Side-chain substitutions in a minibinder designed against an acyl carrier protein

The starting design was a helical minibinder of 94 residues, modelled with its fourth helix lying against an acyl carrier protein from an Alphaproteobacteria bacterium. All structures and changes in binding described here were computed, not measured.

Target sequence: MAGRTSAEHVSNDEESCLPPARVTEADIRDWCIAYLQKTVDNPSIAIGPEANFAELGLDSATSAYFIVELEEWLDAELRPELVFEYPTISALAHFIAHAEGGIPDAGSG

Starting binder sequence: SRERMEKLLEAFEKFIELIKKNEDFREDLNDEFFEEFLEEFEQEFDQLIEEMEEELEENEDDEERREIFKRLFKFLVSFIKKFRRRIRERRNNQ

The predicted pose of the binder on its target:
Amino acid sequence: MAGRTSAEHVSNDEESCLPPARVTEADIRDWCIAYLQKTVDNPSIAIGPEANFAELGLDSATSAYFIVELEEWLDAELRPELVFEYPTISALAHFIAHAEGGIPDAGSG
Amino acid sequence: SRERMEKLLEAFEKFIELIKKNEDFREDLNDEFFEEFLEEFEQEFDQLIEEMEEELEENEDDEERREIFKRLFKFLVSFIKKFRRRIRERRNNQ
């Protein structure tokens, strides 16, 4: 029984008292795709993680709204200019998931 | 560039019009609280634009123009956050 630390607290401890699973790069990517698919007015545009935000039709107003909604979902503060520094869904998701201090707050309701 | 600034001004005006036309905010728009919020926004926005026009006249450096654009974009994001927070707080206090 490798890793028999104690039967009392092996798996149940992780579910009862631990924070939610960390938001992963894939989670962020998938959220962005879903959000933008609902937001873009052109239903013929297939939104993939490689698409540039400008190619999706985001202007300054919709880009600002996108970053605000993303922050709210993450329960974290993001620099607004990230949408210009990382102008694709995959680049933005990668940066957020791997940036120091980008970890979601586990204690939020 | 001046073209980017004009696009941001259009984005602010567009956002304000969307708020005024949105039926979900109709009760909020008739509230003195919301009118005071818009007045504060206009004062802050006018001050920011005046500062930027002075900077643009003194500087022709593309790097400084990009910094000005980033400042305007950050202001737009901040405004959206403040508006959403005040609406949420008002609805929670009802």

Along helix 4, the binder's Phe69, Phe73, Lys74, Leu76, Val77 and Ile80 covered a largely nonpolar target surface that included Ala64, Tyr65, Ile67, Val68, Pro80, Val83 and Phe84. Further along, the binder's Lys81, Arg84 and Arg88 formed salt bridges with an acidic patch comprising target Glu69, Glu71 and Glu72. From helix 1, Ala11 rested on target Ala61 and Lys14 paired with target Asp59. Each mutant was made from, and compared with, the working design, meaning the best design up to that point.

1. The binder bearing asparagine in place of Lys74 and methionine in place of Val77 was predicted to engage the target less tightly than the working design. Lys74 had rested on target Pro80, while Val77 had sat among target Ala64, Ile67, Val68 and Pro80. The longer methionine may have crowded this site, but the mutant could not be placed reliably and neither mutation was tested alone.

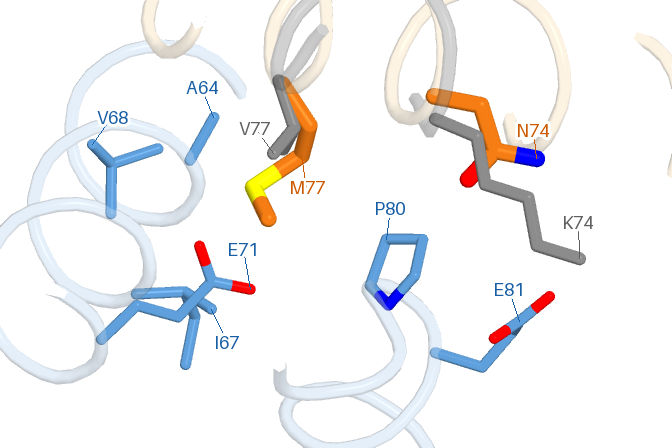
Methionine in place of Val77 and asparagine in place of Lys74, with old side chains in gray, new ones in orange and target residues, including Val68 and Pro80, in blue. Only one of the repeated predictions is pictured each time, with dashes for its possible hydrogen bonds; only those that persist from model to model count as bonds in the text.

2. A mutant with tryptophan in place of Phe73, isoleucine in place of Lys74 and glutamate in place of Lys81 was computed to bind far more weakly. No dependable model of the complex emerged. Phe73 had spanned target Ser63, Ala64, Pro80, Val83 and Phe84, and Lys81 had paired with target Glu71. Reversing that lysine's charge plausibly turned attraction into repulsion, although the other mutations may also have contributed.

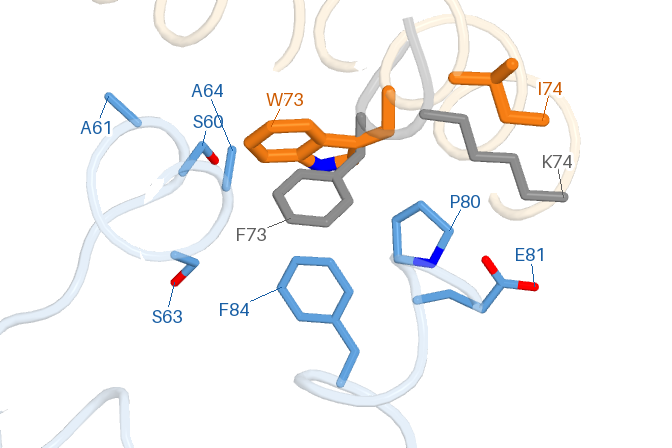
Tryptophan in place of Phe73 and isoleucine in place of Lys74, laid onto the earlier design's pose beside target Ala64, Pro80 and Phe84.

3. The mutant with tryptophan in place of both Phe73 and Lys74 was compared with the working design, and its predicted binding was judged worse. Trp73 kept most of the phenylalanine's neighbours, exchanged target Val83 for Ser60 and hydrogen-bonded to the backbone of target Pro80. Trp74 reached beyond Pro80 to target Arg79 and Glu81, hydrogen-bonding to the latter. These added contacts did not explain the decline, which may have reflected the cost of accommodating such large rings.

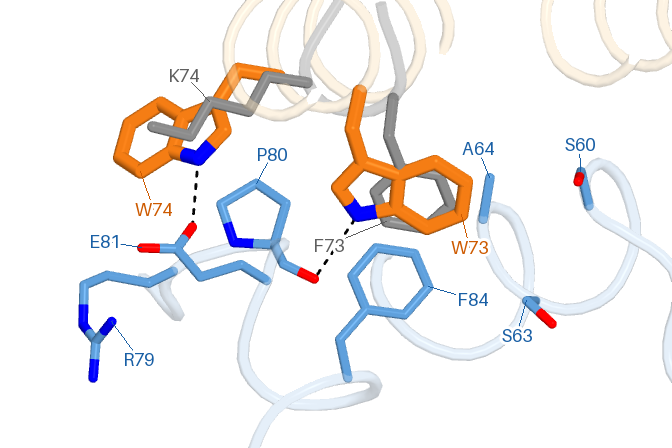
Tryptophan in place of Phe73 and of Lys74, near target Ser60, Arg79, Pro80, Glu81 and Phe84.

4. With alanine in place of Arg84, the binder was expected to adhere less well than the working design. The arginine had hydrogen-bonded to target Tyr65, lain against Val68 and formed salt bridges with Glu69 and Glu72. The mutant's placement was uncertain, but a methyl group offers neither that reach nor that charge, which probably accounted for the loss.

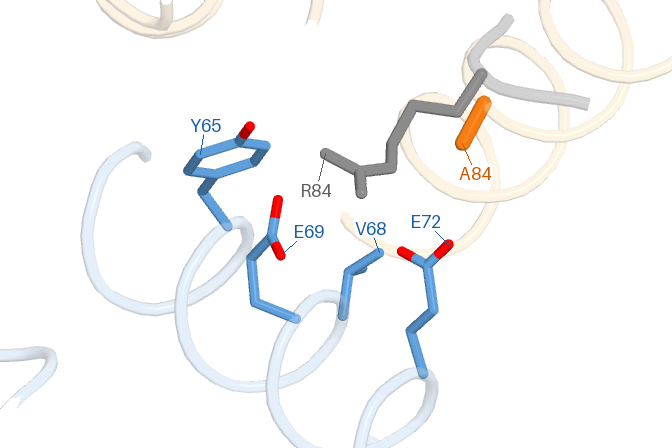
Alanine in place of Arg84, with target Tyr65, Val68, Glu69 and Glu72.

5. Predicted affinity decreased with glutamine in place of Lys81. The glutamine still touched target Val68, but a hydrogen bond replaced the salt bridge to target Glu71. Since the partners were unchanged, the result suggested that the positive charge itself was useful here.

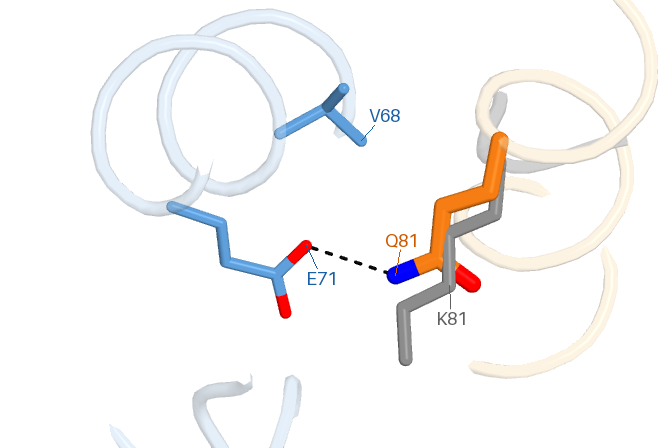
Glutamine in place of Lys81 beside target Val68 and Glu71, with the old binder laid onto the new pose.

6. Aspartate in place of Glu51, together with leucine in place of Ile80, made the modelled binding far better, and this mutant became the working design. Position 51, in helix 3, had no persistent target contact before or after. Leu80 stayed on target Tyr65 and Val68 but left Ala64. Elsewhere, binder Lys14 gained contact with target Ala61, Phe69 reached target Ser60 and Asn22 hydrogen-bonded to target Tyr65, while Arg84 lost its salt bridge to target Glu72. Leucine branches further from the backbone than isoleucine and suits helices better, so it may have let the binder settle differently, although its effect was not isolated.

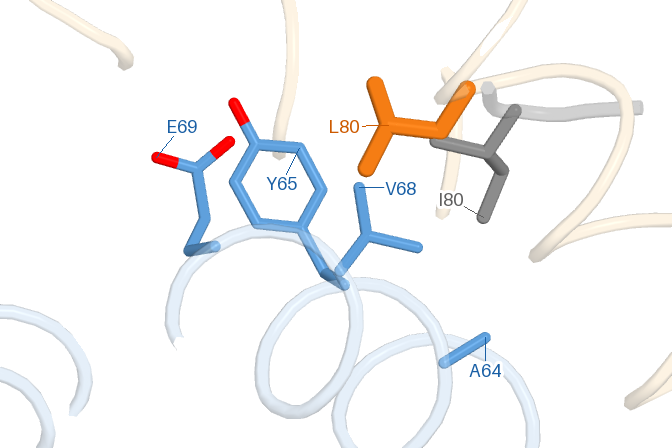
Leucine in place of Ile80, with target Ala64, Tyr65, Val68 and Glu69.

7. The binder bearing arginine in place of Leu72 and lysine in place of Leu80 was predicted to engage the target far less tightly. Leu72 had lain against target Ser60, and Leu80 against target Tyr65 and Val68. No trustworthy arrangement was found for the mutant. Burying charged groups where leucines had been was probably costly, even against an acidic target.

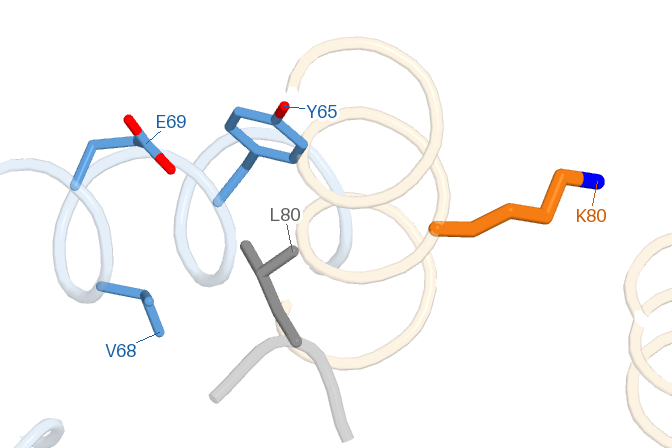
Lysine in place of Leu80, laid onto the earlier design's pose near target Tyr65, Val68 and Glu69.

8. On evaluation, a mutant with tyrosine in place of Lys14, serine in place of Ile19 and phenylalanine in place of Leu80 had far weaker computed binding. Its position on the target was unresolved. The mutations removed the charge that paired with target Asp59, made a residue at the edge of target Tyr65 small and polar, and introduced a rigid ring where leucine had met Tyr65 and Val68. Any of these could have been responsible.

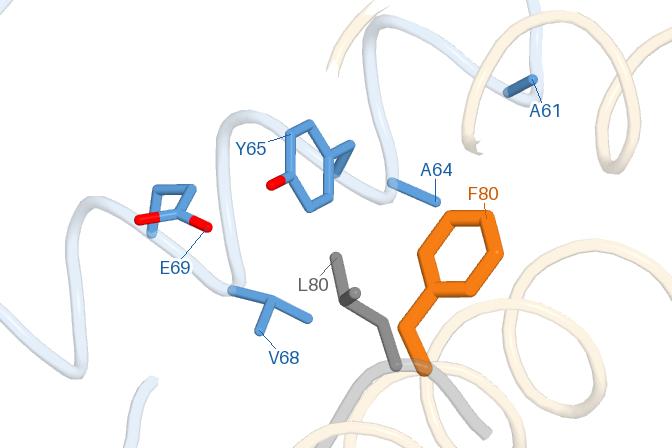
Phenylalanine in place of Leu80, with target residues including Ala64, Tyr65 and Val68.

9. Predicted binding was judged far worse for the mutant with glutamate in place of Ala11, methionine in place of Lys14 and isoleucine in place of Leu18. Neither Glu11 nor Met14 held a stable target contact, so the salt bridge to target Asp59 was gone. Ile18 retained target Ala61 but not the leucine's contacts with Thr62 and Tyr65. Helix 1 appeared to have loosened its hold, while helix 4 both gained and lost contacts.

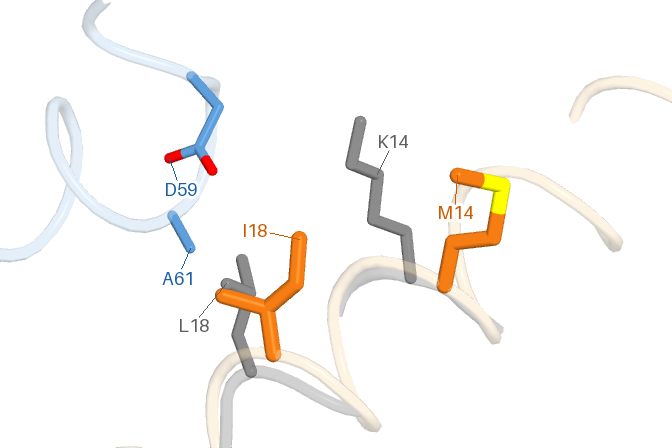
Isoleucine in place of Leu18 and methionine in place of Lys14 near target Asp59 and Ala61, with the old binder laid onto the new pose.

10. With tyrosine in place of Phe73, valine in place of Leu76 and isoleucine in place of Leu80, the binder was expected to stick far less well. The complex could not be modelled with confidence. Tyrosine added a hydroxyl to a ring that had occupied a mostly nonpolar site, and valine shortened the side chain facing target Ala61. Isoleucine reversed one mutation of mutant 6, so the outcome was consistent with a preference for leucine at position 80 without establishing it.

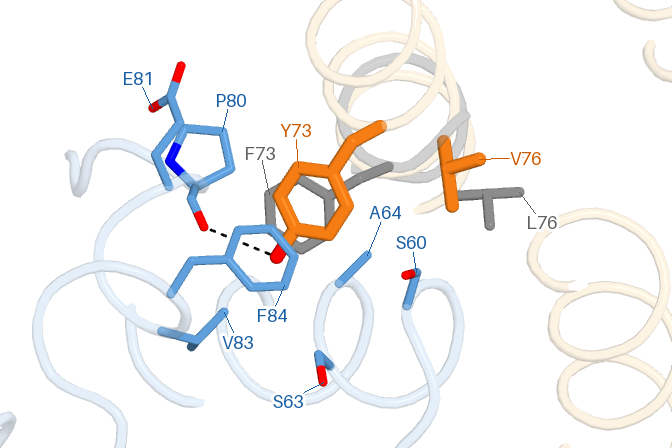
Tyrosine in place of Phe73 and valine in place of Leu76, near target Ser60, Ala64, Pro80 and Phe84.

11. Computed affinity fell sharply with glutamate in place of Lys21, histidine in place of Asn22 and glycine in place of Leu80. Position 21 made no lasting target contact in either form. His22, in a loop, still touched target Tyr65 but lacked the asparagine's hydrogen bond, and Gly80 only grazed target Val68. Glycine leaves a gap and tends to destabilise helices, which may have outweighed new contacts made by binder Lys74, Val77 and Lys81, though its share of the loss was unknown.

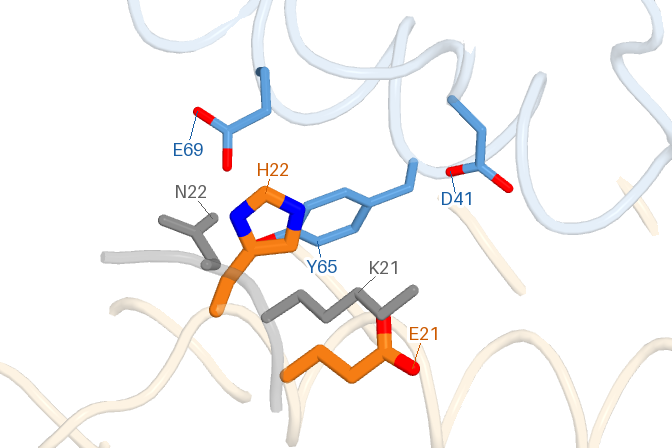
Histidine in place of Asn22 and glutamate in place of Lys21, with target Asp41, Tyr65 and Glu69.

12. Glutamate in place of Ala11, on its own, improved the predicted binding and was carried into the working design. Whereas alanine had only brushed target Ala61, glutamate lay against target Asp59 and Ser60 and hydrogen-bonded to the Ser60 backbone. This apparently outweighed the like charge of Asp59 nearby. The salt bridge with target Glu72 also passed from binder Arg88 to Arg84. The same glutamate had found no steady partner in mutant 9, suggesting that its benefit depended on binder Lys14, Leu18 or both.

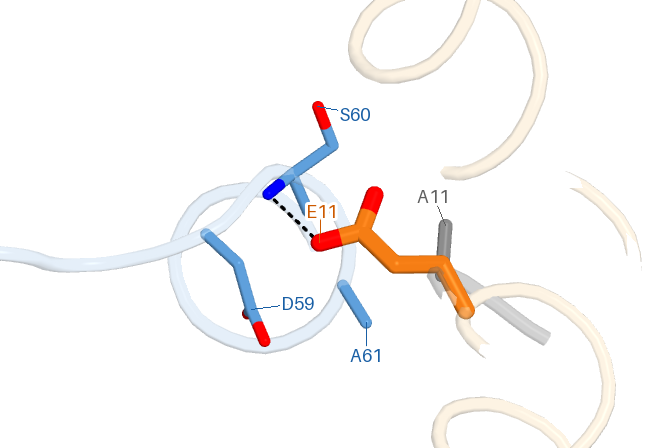
Glutamate in place of Ala11, with target Asp59, Ser60 and Ala61.

13. The binder bearing alanine in place of Ile19 was predicted to engage the target far less tightly. Ile19 had made only glancing contact with target Tyr65, seemingly too little to explain so large a change. However, binder Asn22 lost its hydrogen bond to Tyr65, and Phe69 lost its contact with target Asp59 and its backbone hydrogen bond to target Ser60, although Glu11 and Arg88 gained polar contacts. Ile19 may therefore have helped hold other parts of the binder in position.

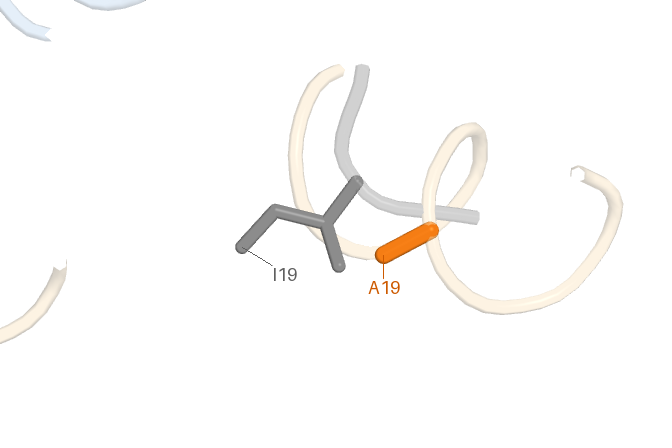
Alanine in place of Ile19, with the old binder laid onto the new pose and no target residue near enough to draw.

14. A mutant with valine in place of Leu18 and arginine in place of Lys81 was computed to bind more weakly. Val18 still met target Tyr65, and Arg81 preserved both the salt bridge to target Glu71 and a hydrogen bond to the backbone of target Leu78. Contacts at the mutated positions thus offered no explanation, although binder Arg84 lost its salt bridge to target Glu72.

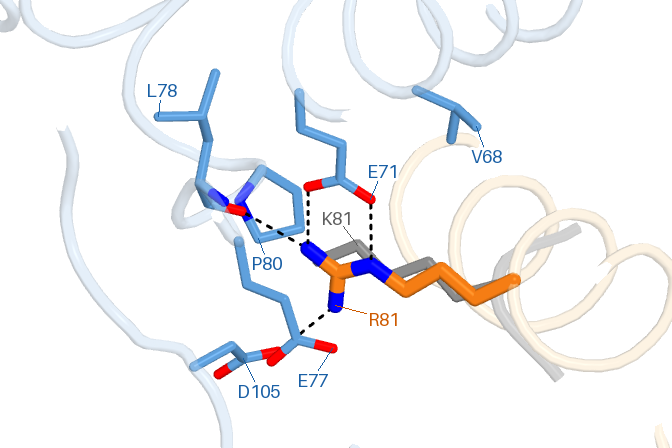
Arginine in place of Lys81, with target residues including Glu71, Glu77 and Leu78.

15. The mutant with alanine in place of Leu18 and tryptophan in place of Leu76 was judged far worse in predicted binding. Ala18 lost target Tyr65 and scarcely reached Ala61, while Trp76 gave up target Ala61 for a marginal contact with Ala64. Binder Asn22 and Phe25 came to rest on Tyr65, but Glu11 lost its contacts with target Asp59 and the Ser60 backbone. A gap at one position and excess bulk at the other may have shifted the binder.

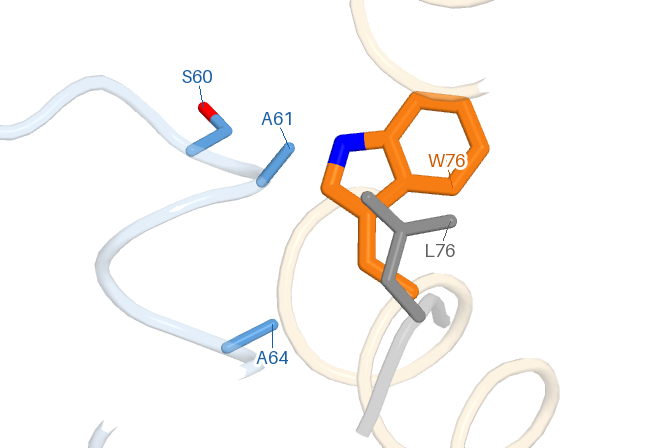
Tryptophan in place of Leu76, with target Ser60, Ala61 and Ala64.

16. With aspartate in place of Asn22, leucine in place of Phe73 and arginine in place of Lys81, the binder was expected to adhere better, and it became the working design. Asp22 kept the hydrogen bond to target Tyr65 and also lay against it, despite the like charge of target Glu69 nearby. Leu73 retained target Ser63, Ala64 and Pro80 but gave up Ile67, Val83 and Phe84. Arg81 kept the lysine's partners and added a salt bridge to target Glu77. Binder Leu18 also regained target Ala61, and Arg88 again paired with target Glu72. Arginine's broader charged group may have helped, but it had also been present in mutant 14, so the gain could be assigned only to the combination.

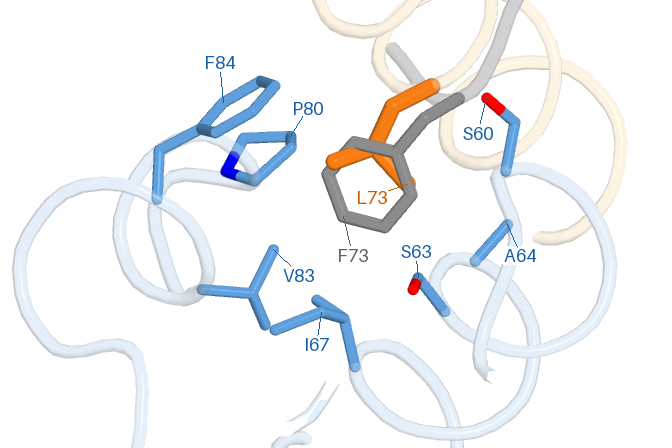
Leucine in place of Phe73, with target residues including Ser63, Ala64, Pro80 and Phe84.

17. Predicted affinity decreased with alanine in place of Leu72 and tryptophan in place of Leu80. Ala72 kept only a faint contact with target Ser60. Trp80 met target Tyr65 and Val68 as leucine had, but binder Leu18 lost target Ala61, while Glu11 gained a hydrogen bond to Ser60. Either reduced packing at position 72 or crowding at position 80 could have caused the decline.

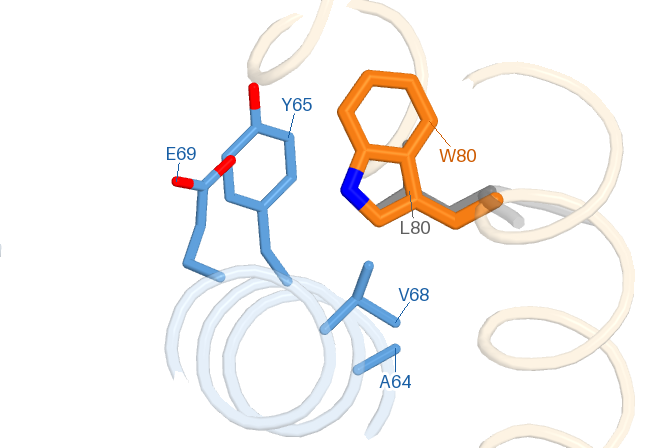
Tryptophan in place of Leu80, with target Ala64, Tyr65, Val68 and Glu69.

The best design overall was mutant 16, which had a confidently modelled interface and was predicted to bind far better than the starting design. It carried Asp51 and Leu80 from mutant 6, Glu11 from mutant 12, and its own Asp22, Leu73 and Arg81.

Final binder sequence: SRERMEKLLEEFEKFIELIKKDEDFREDLNDEFFEEFLEEFEQEFDQLIEDMEEELEENEDDEERREIFKRLLKFLVSFLRKFRRRIRERRNNQ

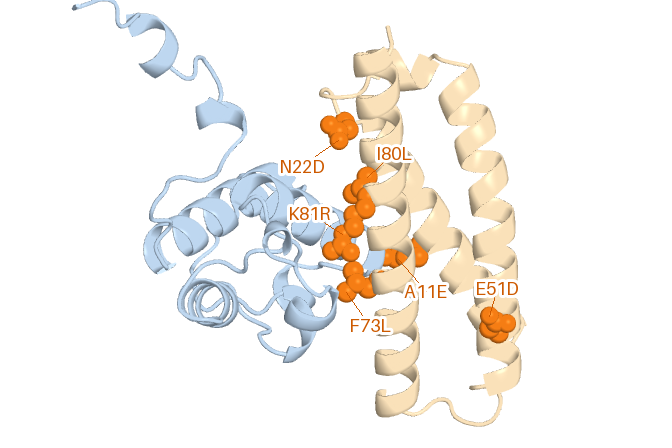
The whole final complex, with the target in pale blue, the binder in pale orange and side chains that differ from the start as orange spheres.

Taken together, the predictions favoured medium-sized aliphatic side chains at the centre of helix 4: Leu72 and Leu76 near target Ser60 and Ala61, Leu73 and Val77 over target Ala64 and Pro80, and Leu80 on target Tyr65 and Val68. Beyond these, they favoured long, positively charged residues at binder positions 81 and 84, which faced target Glu69, Glu71, Glu72 and Glu77. In and just after helix 1, the preferred arrangement placed Glu11 against the backbone of target Ser60 and Ala61, Lys14 beside target Asp59, and Leu18, Ile19 and a hydrogen-bonding residue at position 22 around target Tyr65.

The clearest changes to avoid, each tested alone, were removing the charge at binder position 81 and cutting Arg84 or Ile19 back to alanine. With less certainty, because the mutations came in groups, the predictions also disfavoured tryptophan or tyrosine in the central patch, positive charge at positions 72 and 80, and any of the replacements tried for Lys14, Leu18 or Leu80.